# Side-chain replacements in a nanobody against a bacterial regulatory protein

The target is a bacterial regulatory protein, or possibly one domain of it, and the binder is a nanobody.

Target sequence: MKRIPVDTTKLRILAAGQPAPATNPDGSPRLNRAGQALTNVPVLVLAEGGRPESVNVRVPSPVPPLGDLAPLRFTGLVAWHWTLDNGRSGVSLTAEAVHVDGAPKAASAGSR

Starting nanobody: EVQLVESGGGLVQAGGSLRLSCVASGINLGDHVMAWYRQPPGNERDWVATIGDDVIKYADSVKGRFTVSRDNAKNTLYLQMNSLEPEDTATYYCWDSDIEIWGQGTLVTVSS

A model of the two together, with the target as the first chain:
């Protein structure tokens, strides 16, 4: 199975809880393949014509504070759908970073 | 469909060696963070080793004796266990950190 980039141009993604460290069964920090600790970001995903979906997006720590229902923008958002032999299935979502959409940006300065 | 199947467990004398295998199906094992855990009789599951792209980590109790590796062409995770001690007696489990699933386990018994 392959990880597929998510096109977010037709989606609204809202913070749906406080980010929290992702953990392994022994309570240790969950890592990505590069060895970075991960944070679970709970979100609501709103697509036109669809019902809201509640999911977690895992991103490398640290994650900035997020306000309740703050609109979010993810860098490099990727989805992966998986199915177990026993019929259980799920979708894993990961991203390289998360930002509050519309957060203040540095004032424009001439490049150079 | 995703499945993890461990093998290679058995009875071994203290000081001996075993190699455990975990064969994956329904995933490309090389794209995931994989781990070994063990459950001694009557105890909780303890973390043993983790492998990703740029990360290999071991529990202090097994450092220098155990080596985790993978063969992506065979879609197989390995645990080479050397200098076995009676305290290494446990059921050993393969764990996929990305989708949070366990194998069924393979029993290792180390006699003194």
């Amino acid at each position: 199975m392959k990880r597929i980039p998510v096109d977010t141009t037709k989606l609204r993604i809202l913070a749906a809880g406080q980010p929290a460290p992702a953990t392994n069964p022994d309570g240790s920090p969950r890592l990505n393949r590069a060895g970075q600790a991960l944070t679970n970001v709970p979100v609501l995903v709103l697509a036109e014509g669809g019902r809201p979906e509640s999911v977690n997006v895992r991103v490398p720590s640290p994650v900035p504070p997020l306000g309740d229902l703050a609109p979010l923008r993810f860098t490099g958002l990727v989805a992966w759908h998986w199915t177990l032999d026993n019929g259980r299935s799920g979708v894993s979502l990961t991203a390289e970073a998360v930002h509050v959409d519309g957060a203040p940006k540095a004032a424009s300065a001439g490049s150079r | 469909e995703v499945q993890l199947v461990e093998s290679g467990g058995g009875l071994v004398q203290a000081g001996g060696s075993l190699r455990l295998s975990c064969v994956a199906s329904g995933i490309n094992l090389g794209d995931h963070v994989m781990a070994w855990y063990r459950q001694p009789p009557g105890n909780e599951r303890d973390w043993v080793a983790t492998i990703g792209d740029d990360v290999i980590k071991y529990a202090d109790s097994v450092k220098g004796r155990f080596t985790v590796s993978r063969d992506n062409a065979k879609n197989t995770l390995y645990l080479q266990m050397n200098s076995l001690e009676p305290e290494d007696t446990a059921t050993y489990y393969c764990w996929d950190s990305d989708i949070e699933i366990w194998g069924q386990g393979t029993l290792v018994t180390v006699s003194s």

The target's site includes strands bearing Arg58, Trp80, Trp82, Leu84 and Ser92, and loops bearing Arg3, Asn24 to Asp26, Arg30 to Gly35, Asp85 and Asn86. Numbering runs sequentially along each chain, without an antibody scheme, and every replacement is in the binder.

All structures and outcomes here come from computation, not measurement. Each variant is compared with the baseline, the best design up to that point.

## His32 to Ala and Asp53 to Glu

In the starting binder, His32 in CDR1 rests against target Trp80. Asp53 in CDR2 holds target Arg33 through packing, a salt bridge and a backbone hydrogen bond.

Given these replacements, the binder is predicted to bind worse, so the baseline stands. Glu53 keeps the aspartate's interactions, whereas Ala32 has no lasting contact. Lost ring packing is a plausible cause, though neither replacement is tested alone.

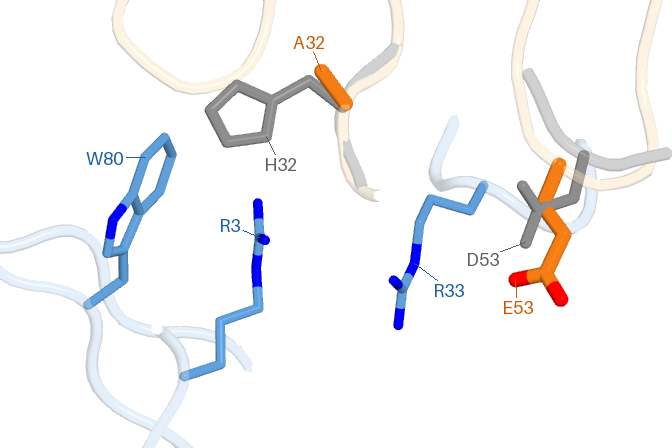
His32 to Ala and Asp53 to Glu beside target Arg3, Arg33 and Trp80, with old side chains gray, new ones orange and target residues blue. In every panel, a dashed line is a polar contact in that particular model; the discussion ignores those that don't recur across predictions.

## Val55 to Tyr and Asp98 to Glu

Val55 in CDR2 touches only target Gly35. Asp98 in CDR3 pairs with target Arg3 and makes a backbone hydrogen bond to target Arg58.

The pair enhances predicted affinity and becomes the baseline. Tyr55 spreads over target Leu31, Ala34 and Gly35 and hydrogen-bonds to the backbone of target Asn32, while Glu98 lacks the salt bridge in this model. A broad ring with a polar tip may suit the loop, but the credit cannot be divided.

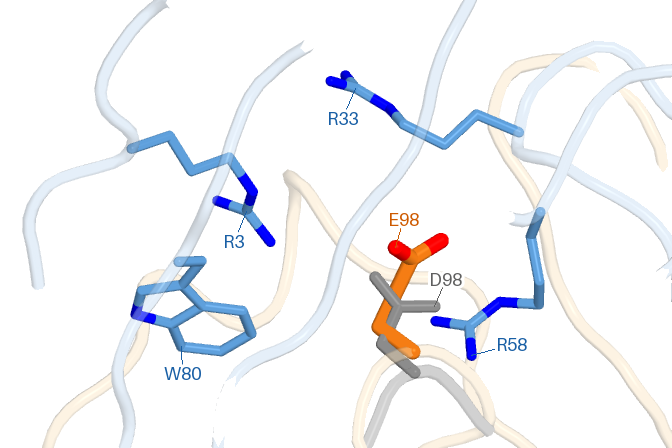
Asp98 to Glu with target Arg3, Arg33, Arg58 and Trp80.

## Ile99 to Thr and Ile101 to Tyr

In CDR3, Ile99 lies against target Trp80 and Trp82, and Ile101 against target Leu84.

With these replacements, affinity is expected to increase, and both are carried forward. Thr99 keeps both tryptophan contacts and adds target Leu84. Tyr101 retains that leucine and gains packing and a hydrogen bond with target Asp85. Binder Trp95 also reaches target Asn24 and Arg30, suggesting that CDR3 settles more closely as a whole.

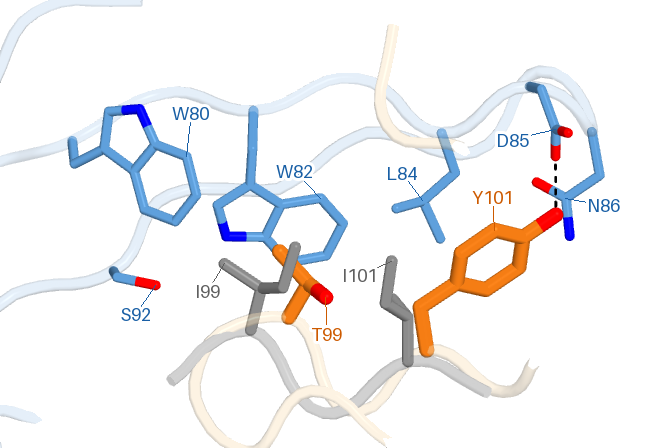
Ile99 to Thr and Ile101 to Tyr with target Trp80, Trp82, Leu84 and Asp85.

## Asp31 to Asn

Asp31 in CDR1 makes a salt bridge and a backbone hydrogen bond to target Arg33.

With asparagine here, the binder is predicted to bind far worse, so aspartate stays. Asn31 only grazes target Arg3 and Arg33. The amide is similar in size to the carboxylate but uncharged, which points to lost attraction to this basic patch.

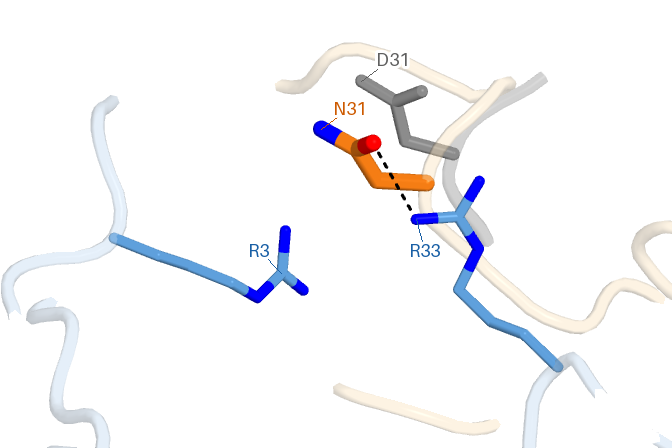
Asp31 to Asn with target Arg3 and Arg33.

## Asp54 to Glu

Asp54 in CDR2 makes only marginal contact with target Arg33.

The replacement enhances computed affinity and joins the baseline. Glu54 carries the same charge on a longer side chain, yet its contact is just as marginal. The contacts do not explain the gain.

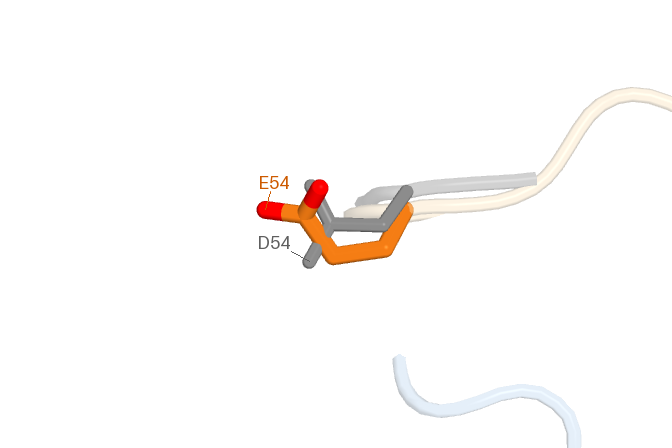
Asp54 to Glu, with no target residue near enough to draw.

## Tyr55 to Ile and Glu98 to Asp

Tyr55 covers the target loop from Leu31 to Gly35. In the current baseline, Glu98 pairs with target Arg3, touches target Trp80 and Ser92, and hydrogen-bonds to that serine.

After both changes, affinity is predicted to decrease, and neither is kept. Ile55 touches only target Leu31 and Gly35, with no hydrogen bond. Asp98 keeps the salt bridge and has a backbone hydrogen bond to target Ser92, but loses its packing. Reduced coverage at either position could be responsible.

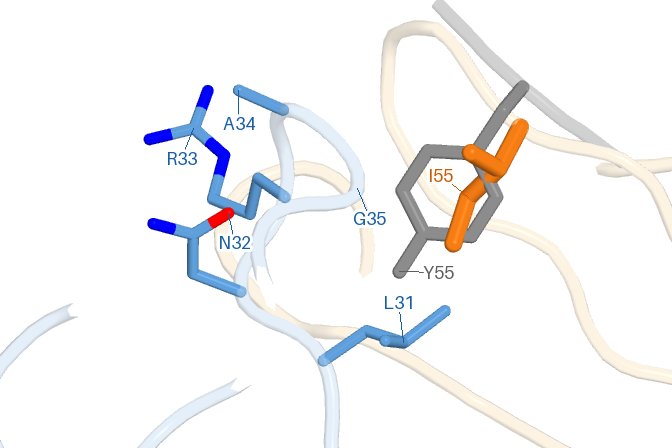
Tyr55 to Ile with target Leu31 through Gly35.

## Asp31 to Asn in the Glu54 background

In the baseline carrying Glu54, binder Asp31 still forms its salt bridge with target Arg33.

Given asparagine, this binder too is expected to bind worse, and the baseline holds. Asn31 now packs against the arginine and hydrogen-bonds to it. That partial substitute for the ion pair may be why the penalty is smaller than before.

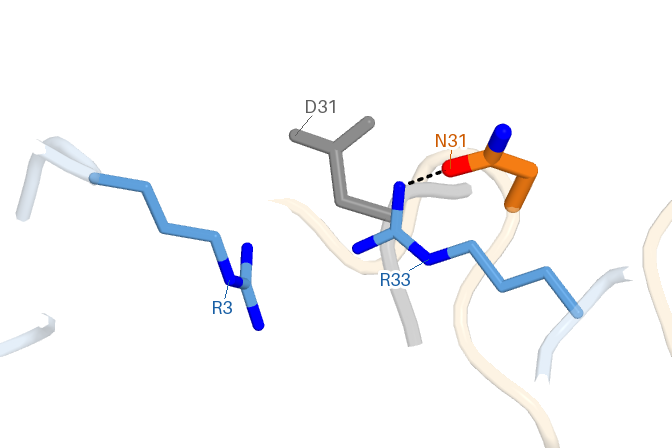
Asp31 to Asn beside target Arg3 and Arg33.

## Tyr101 to Ile

Tyr101 lies along target Leu84, Asp85 and Asn86 and hydrogen-bonds to the aspartate.

This reversion reduces predicted affinity and is dropped. Ile101 reaches only target Leu84. Binder Val2 and Gln3 each lose an interaction with target Asp85, and binder Thr99 leaves target Leu84. This single replacement shows that tyrosine contributes in its own right, perhaps partly by steadying its neighbors.

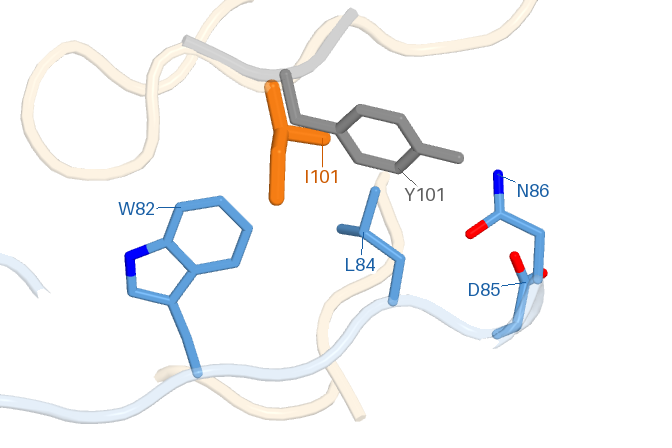
Tyr101 to Ile with target Trp82, Leu84, Asp85 and Asn86.

## Asn28 to Asp and Asp31 to Asn

Asn28 in CDR1 has no persistent target contact, while Asp31 pairs with target Arg33.

With the charge moved in this way, affinity is expected to stay about level, and the baseline is retained. Asn31 again packs against and hydrogen-bonds to the arginine, and Asp28 finds no steady partner. Since Asn31 alone is unfavorable, Asp28 may compensate by restoring the loop's negative charge, which can act at a distance.

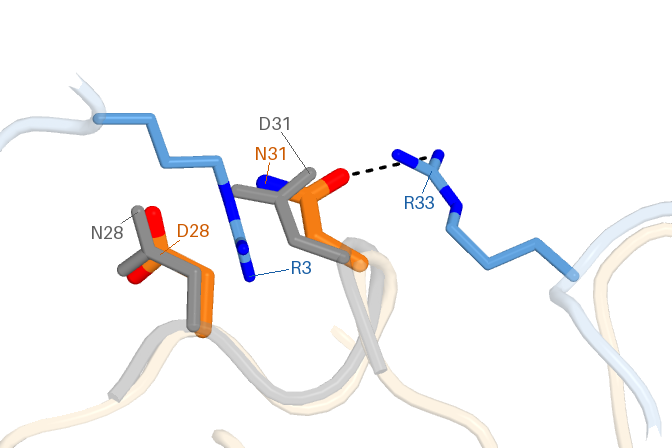
Asn28 to Asp and Asp31 to Asn with target Arg3 and Arg33.

## Asp31 to Trp

A large aromatic group takes the place of the carboxylate that pairs with target Arg33.

The binder is predicted to bind worse with tryptophan, so Asp31 remains. Trp31 leans against the arginine without a salt bridge. Aromatic rings often pair well with arginine, but here packing apparently does not repay the lost charge.

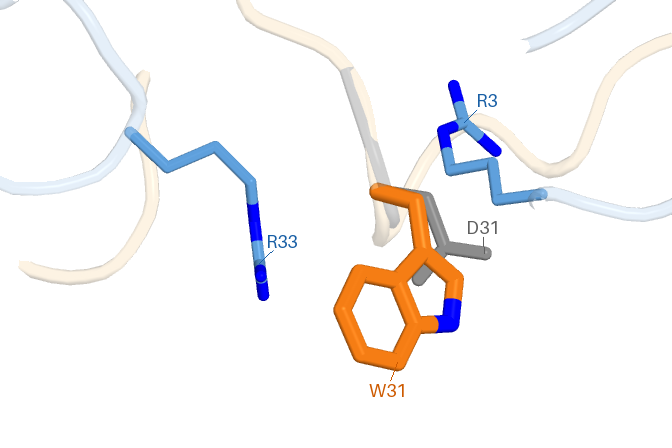
Asp31 to Trp with target Arg3 and Arg33.

## Thr99 to Ala and Tyr101 to Leu

Thr99 contacts target Trp80, Trp82 and Leu84, and Tyr101 spans target Leu84 to Asn86.

The pair sharply reduces modelled affinity and is set aside. Ala99 keeps only target Trp80, and Leu101 only target Leu84. Binder Val2 also loses its backbone hydrogen bond with target Asp85. Trimming both side chains probably leaves this largely hydrophobic surface poorly covered.

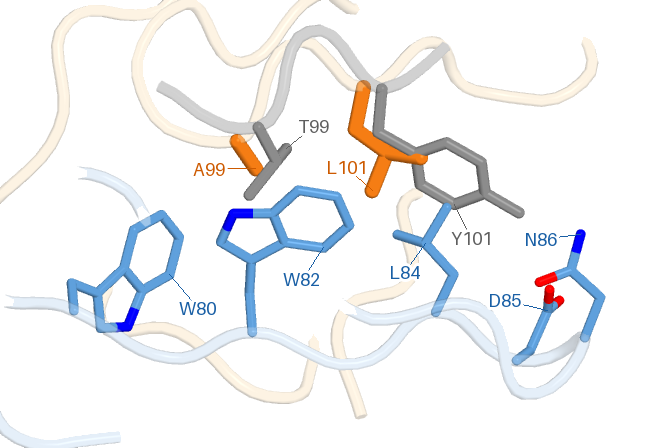
Thr99 to Ala and Tyr101 to Leu with target Trp80, Trp82 and Leu84 through Asn86.

## Asp53 to Gly

Asp53 engages target Arg33 through packing, a salt bridge and a hydrogen bond between backbones.

Without this side chain, computed affinity stays about the same, and the baseline is unchanged. Gly53 preserves only the backbone bond, and binder Asp31 loses its salt bridge too. The backbone interaction may be what matters at position 53. Evidently, not every modelled salt bridge is costly to lose.

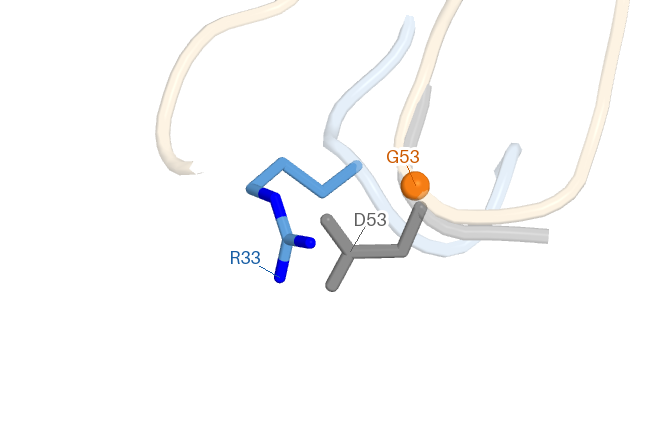
Asp53 to Gly with target Arg33.

## Glu98 to Asp and Thr99 to Ile

Glu98 meets target Arg3, Trp80 and Ser92, while Thr99 sits against target Trp80, Trp82 and Leu84.

With both starting residues restored, the binder is expected to bind worse, so neither returns to the baseline. Asp98 still pairs with target Arg3 but trades its other contacts for backbone hydrogen bonds to target Arg30 and Arg58. Ile99 misses target Leu84. Binder Trp95 and Glu100 also lose contacts, suggesting a poorer seating of CDR3.

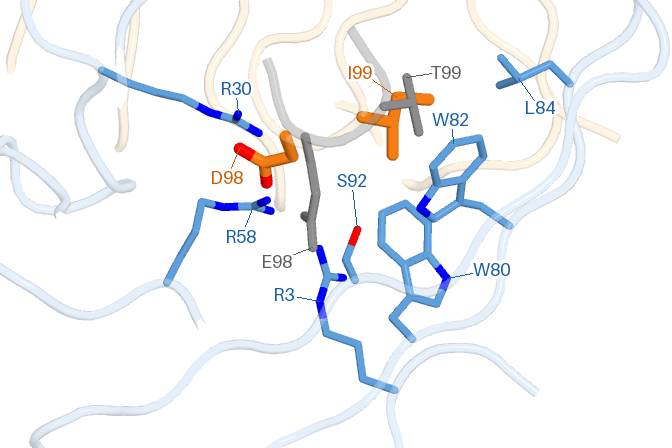
Glu98 to Asp and Thr99 to Ile with target Arg3, Arg30, Arg58, Trp80, Trp82, Leu84 and Ser92.

## Tyr55 to Gln and Lys57 to Val

Tyr55 lies across target Leu31 to Gly35, and its CDR2 neighbor Lys57 touches target Leu31.

These replacements greatly reduce expected affinity and are not adopted. Neither new residue keeps a stable target contact, and binder Asp31 loses its salt bridge. Glutamine can form hydrogen bonds but lacks a broad ring, and valine lacks lysine's reach, so CDR2 probably loses much of its hold.

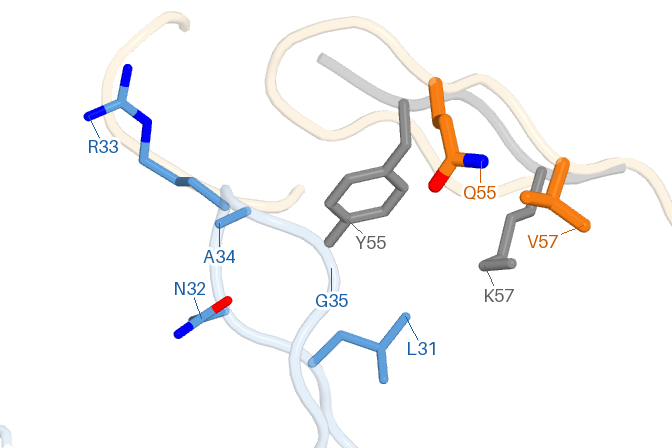
Tyr55 to Gln and Lys57 to Val with target Leu31 through Gly35.

## Val33 to Ala and Tyr101 to Phe

Val33 in CDR1 nestles against target Asn32 and Arg33. Tyr101 spans target Leu84 to Asn86, hydrogen-bonding to target Asp85.

With both trimmed, affinity is predicted to fall steeply, and the baseline stands. Ala33 scarcely reaches the target loop, and Phe101, lacking the hydroxyl, touches only target Leu84. Both the valine's packing and the tyrosine's hydrogen bond may matter, in shares this variant cannot separate.

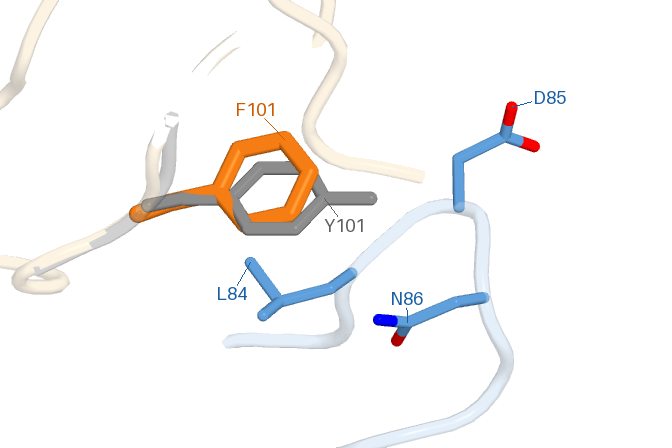
Tyr101 to Phe with target Leu84, Asp85 and Asn86.

## Val33 to Thr and Thr99 to Ser

Val33 packs against target Asn32 and Arg33, and Thr99 against target Trp80, Trp82 and Leu84.

Given these more polar residues, the binder is predicted to bind far worse, so both are discarded. Thr33 exchanges packing for hydrogen bonds to the target backbone at Leu31, Asn32 and Arg33, while Ser99 loses target Leu84. Each position gives up a methyl group, and the new hydrogen bonds may not repay the cost of taking polar groups out of water.

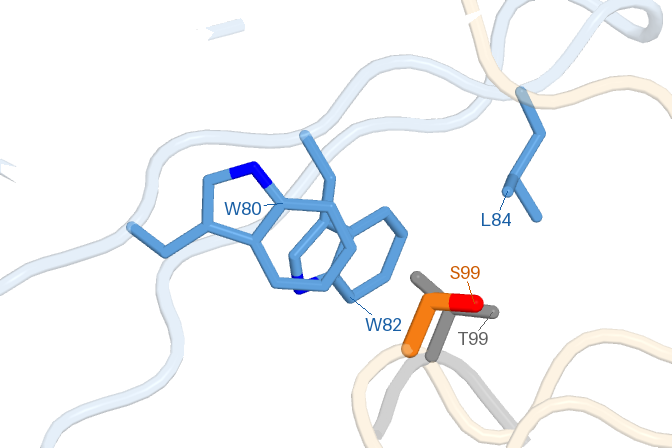
Thr99 to Ser with target Trp80, Trp82 and Leu84.

## Ser97 to Gln and Tyr101 to Leu

Ser97 in CDR3 makes a backbone hydrogen bond to target Arg30, and Tyr101 covers target Leu84 to Asn86.

The pair is roughly neutral for predicted affinity, leaving the baseline in place. Gln97 packs against target Arg30 and hydrogen-bonds to the backbone of target Leu31, while Leu101 keeps only target Leu84. A gain at position 97 might offset a loss at 101, but Gln97 is not tested alone.

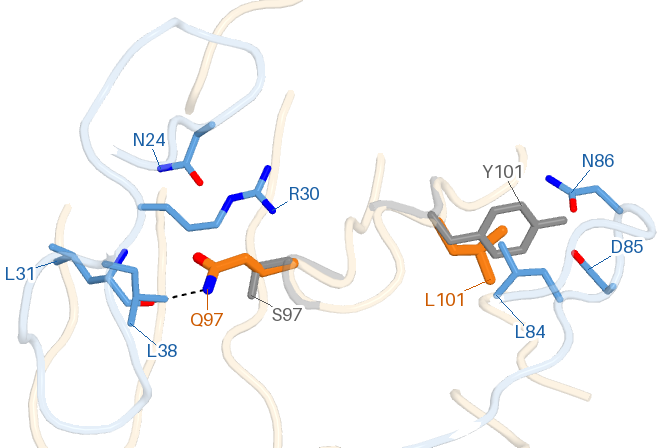
Ser97 to Gln and Tyr101 to Leu with target Asn24, Arg30, Leu31 and Leu84 through Asn86.

## Val33 to Trp and Tyr55 to Trp

Both positions face the same target loop: Val33 touches target Asn32 and Arg33, and Tyr55 spans target Leu31 to Gly35.

With tryptophan at both, affinity is expected to decrease greatly, and the variant is dropped. Trp33 contacts target Asn24, Arg30 and Leu31 instead of the valine's partners, and Trp55 keeps only target Leu31. The two bulky rings probably cannot follow the loop as the smaller pair does.

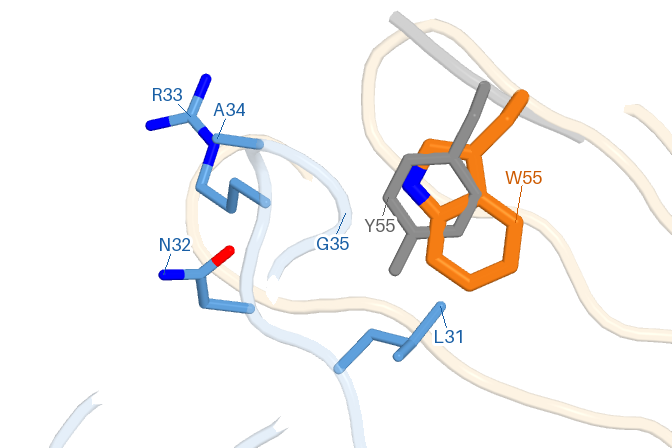
Tyr55 to Trp with target Leu31 through Gly35.

## Gly30 to Glu and Asp31 to Lys

In CDR1, Gly30 makes a backbone hydrogen bond to target Arg33, and Asp31 forms a salt bridge with it.

With these replacements the binder is predicted to bind far worse, and the baseline is kept. Glu30 only brushes the arginine, while Lys31 has packing and a backbone hydrogen bond but no salt bridge. Binder Val2, Gln3 and His32 lose hydrogen bonds too. A positive charge beside arginine and the loss of glycine's flexibility are both plausible causes.

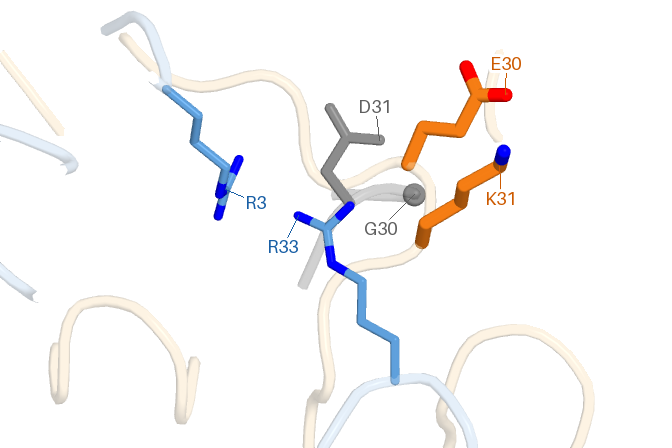
Gly30 to Glu and Asp31 to Lys with target Arg3 and Arg33.

## The best design and what this target wants

The best design carries Asp54 to Glu, Val55 to Tyr, Asp98 to Glu, Ile99 to Thr and Ile101 to Tyr. It is predicted to bind far better than the starting nanobody, and its interface is modelled with confidence.

Final nanobody: EVQLVESGGGLVQAGGSLRLSCVASGINLGDHVMAWYRQPPGNERDWVATIGDEYIKYADSVKGRFTVSRDNAKNTLYLQMNSLEPEDTATYYCWDSETEYWGQGTLVTVSS

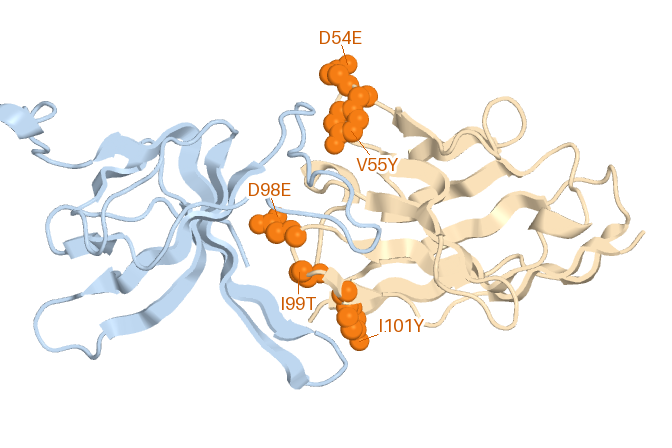
The final complex, with the target pale blue, the binder pale orange and the side chains that differ from the start as orange spheres.

Against the target loop from Leu31 to Gly35, the predictions favor tyrosine at binder position 55 and a compact, nonpolar valine at 33, although the evidence for both comes from paired replacements. Near target Arg33 they favor negative charge in CDR1, supplied by Asp31 or about equally by Asp28 with Asn31. The binder's side chain at 53 appears dispensable, and Glu54 is preferred for reasons the contacts leave open.

Along the target surface from Trp80 to Asn86, the predictions favor binder Glu98, Thr99 and Tyr101 together: a long acid, a small branched residue and a ring that both packs and hydrogen-bonds. Of these, only tyrosine is supported by a single replacement. The binder's first three residues, Tyr37, Trp47, Trp95, Glu100 and Trp102 also contact the target, but their preferences are untested.

The predictions argue against removing or reversing the negative charge in CDR1, trimming positions 99 and 101 together, or placing tryptophans at both 33 and 55. Overall, they favor hydrogen bonds that accompany close packing over those that come at its expense.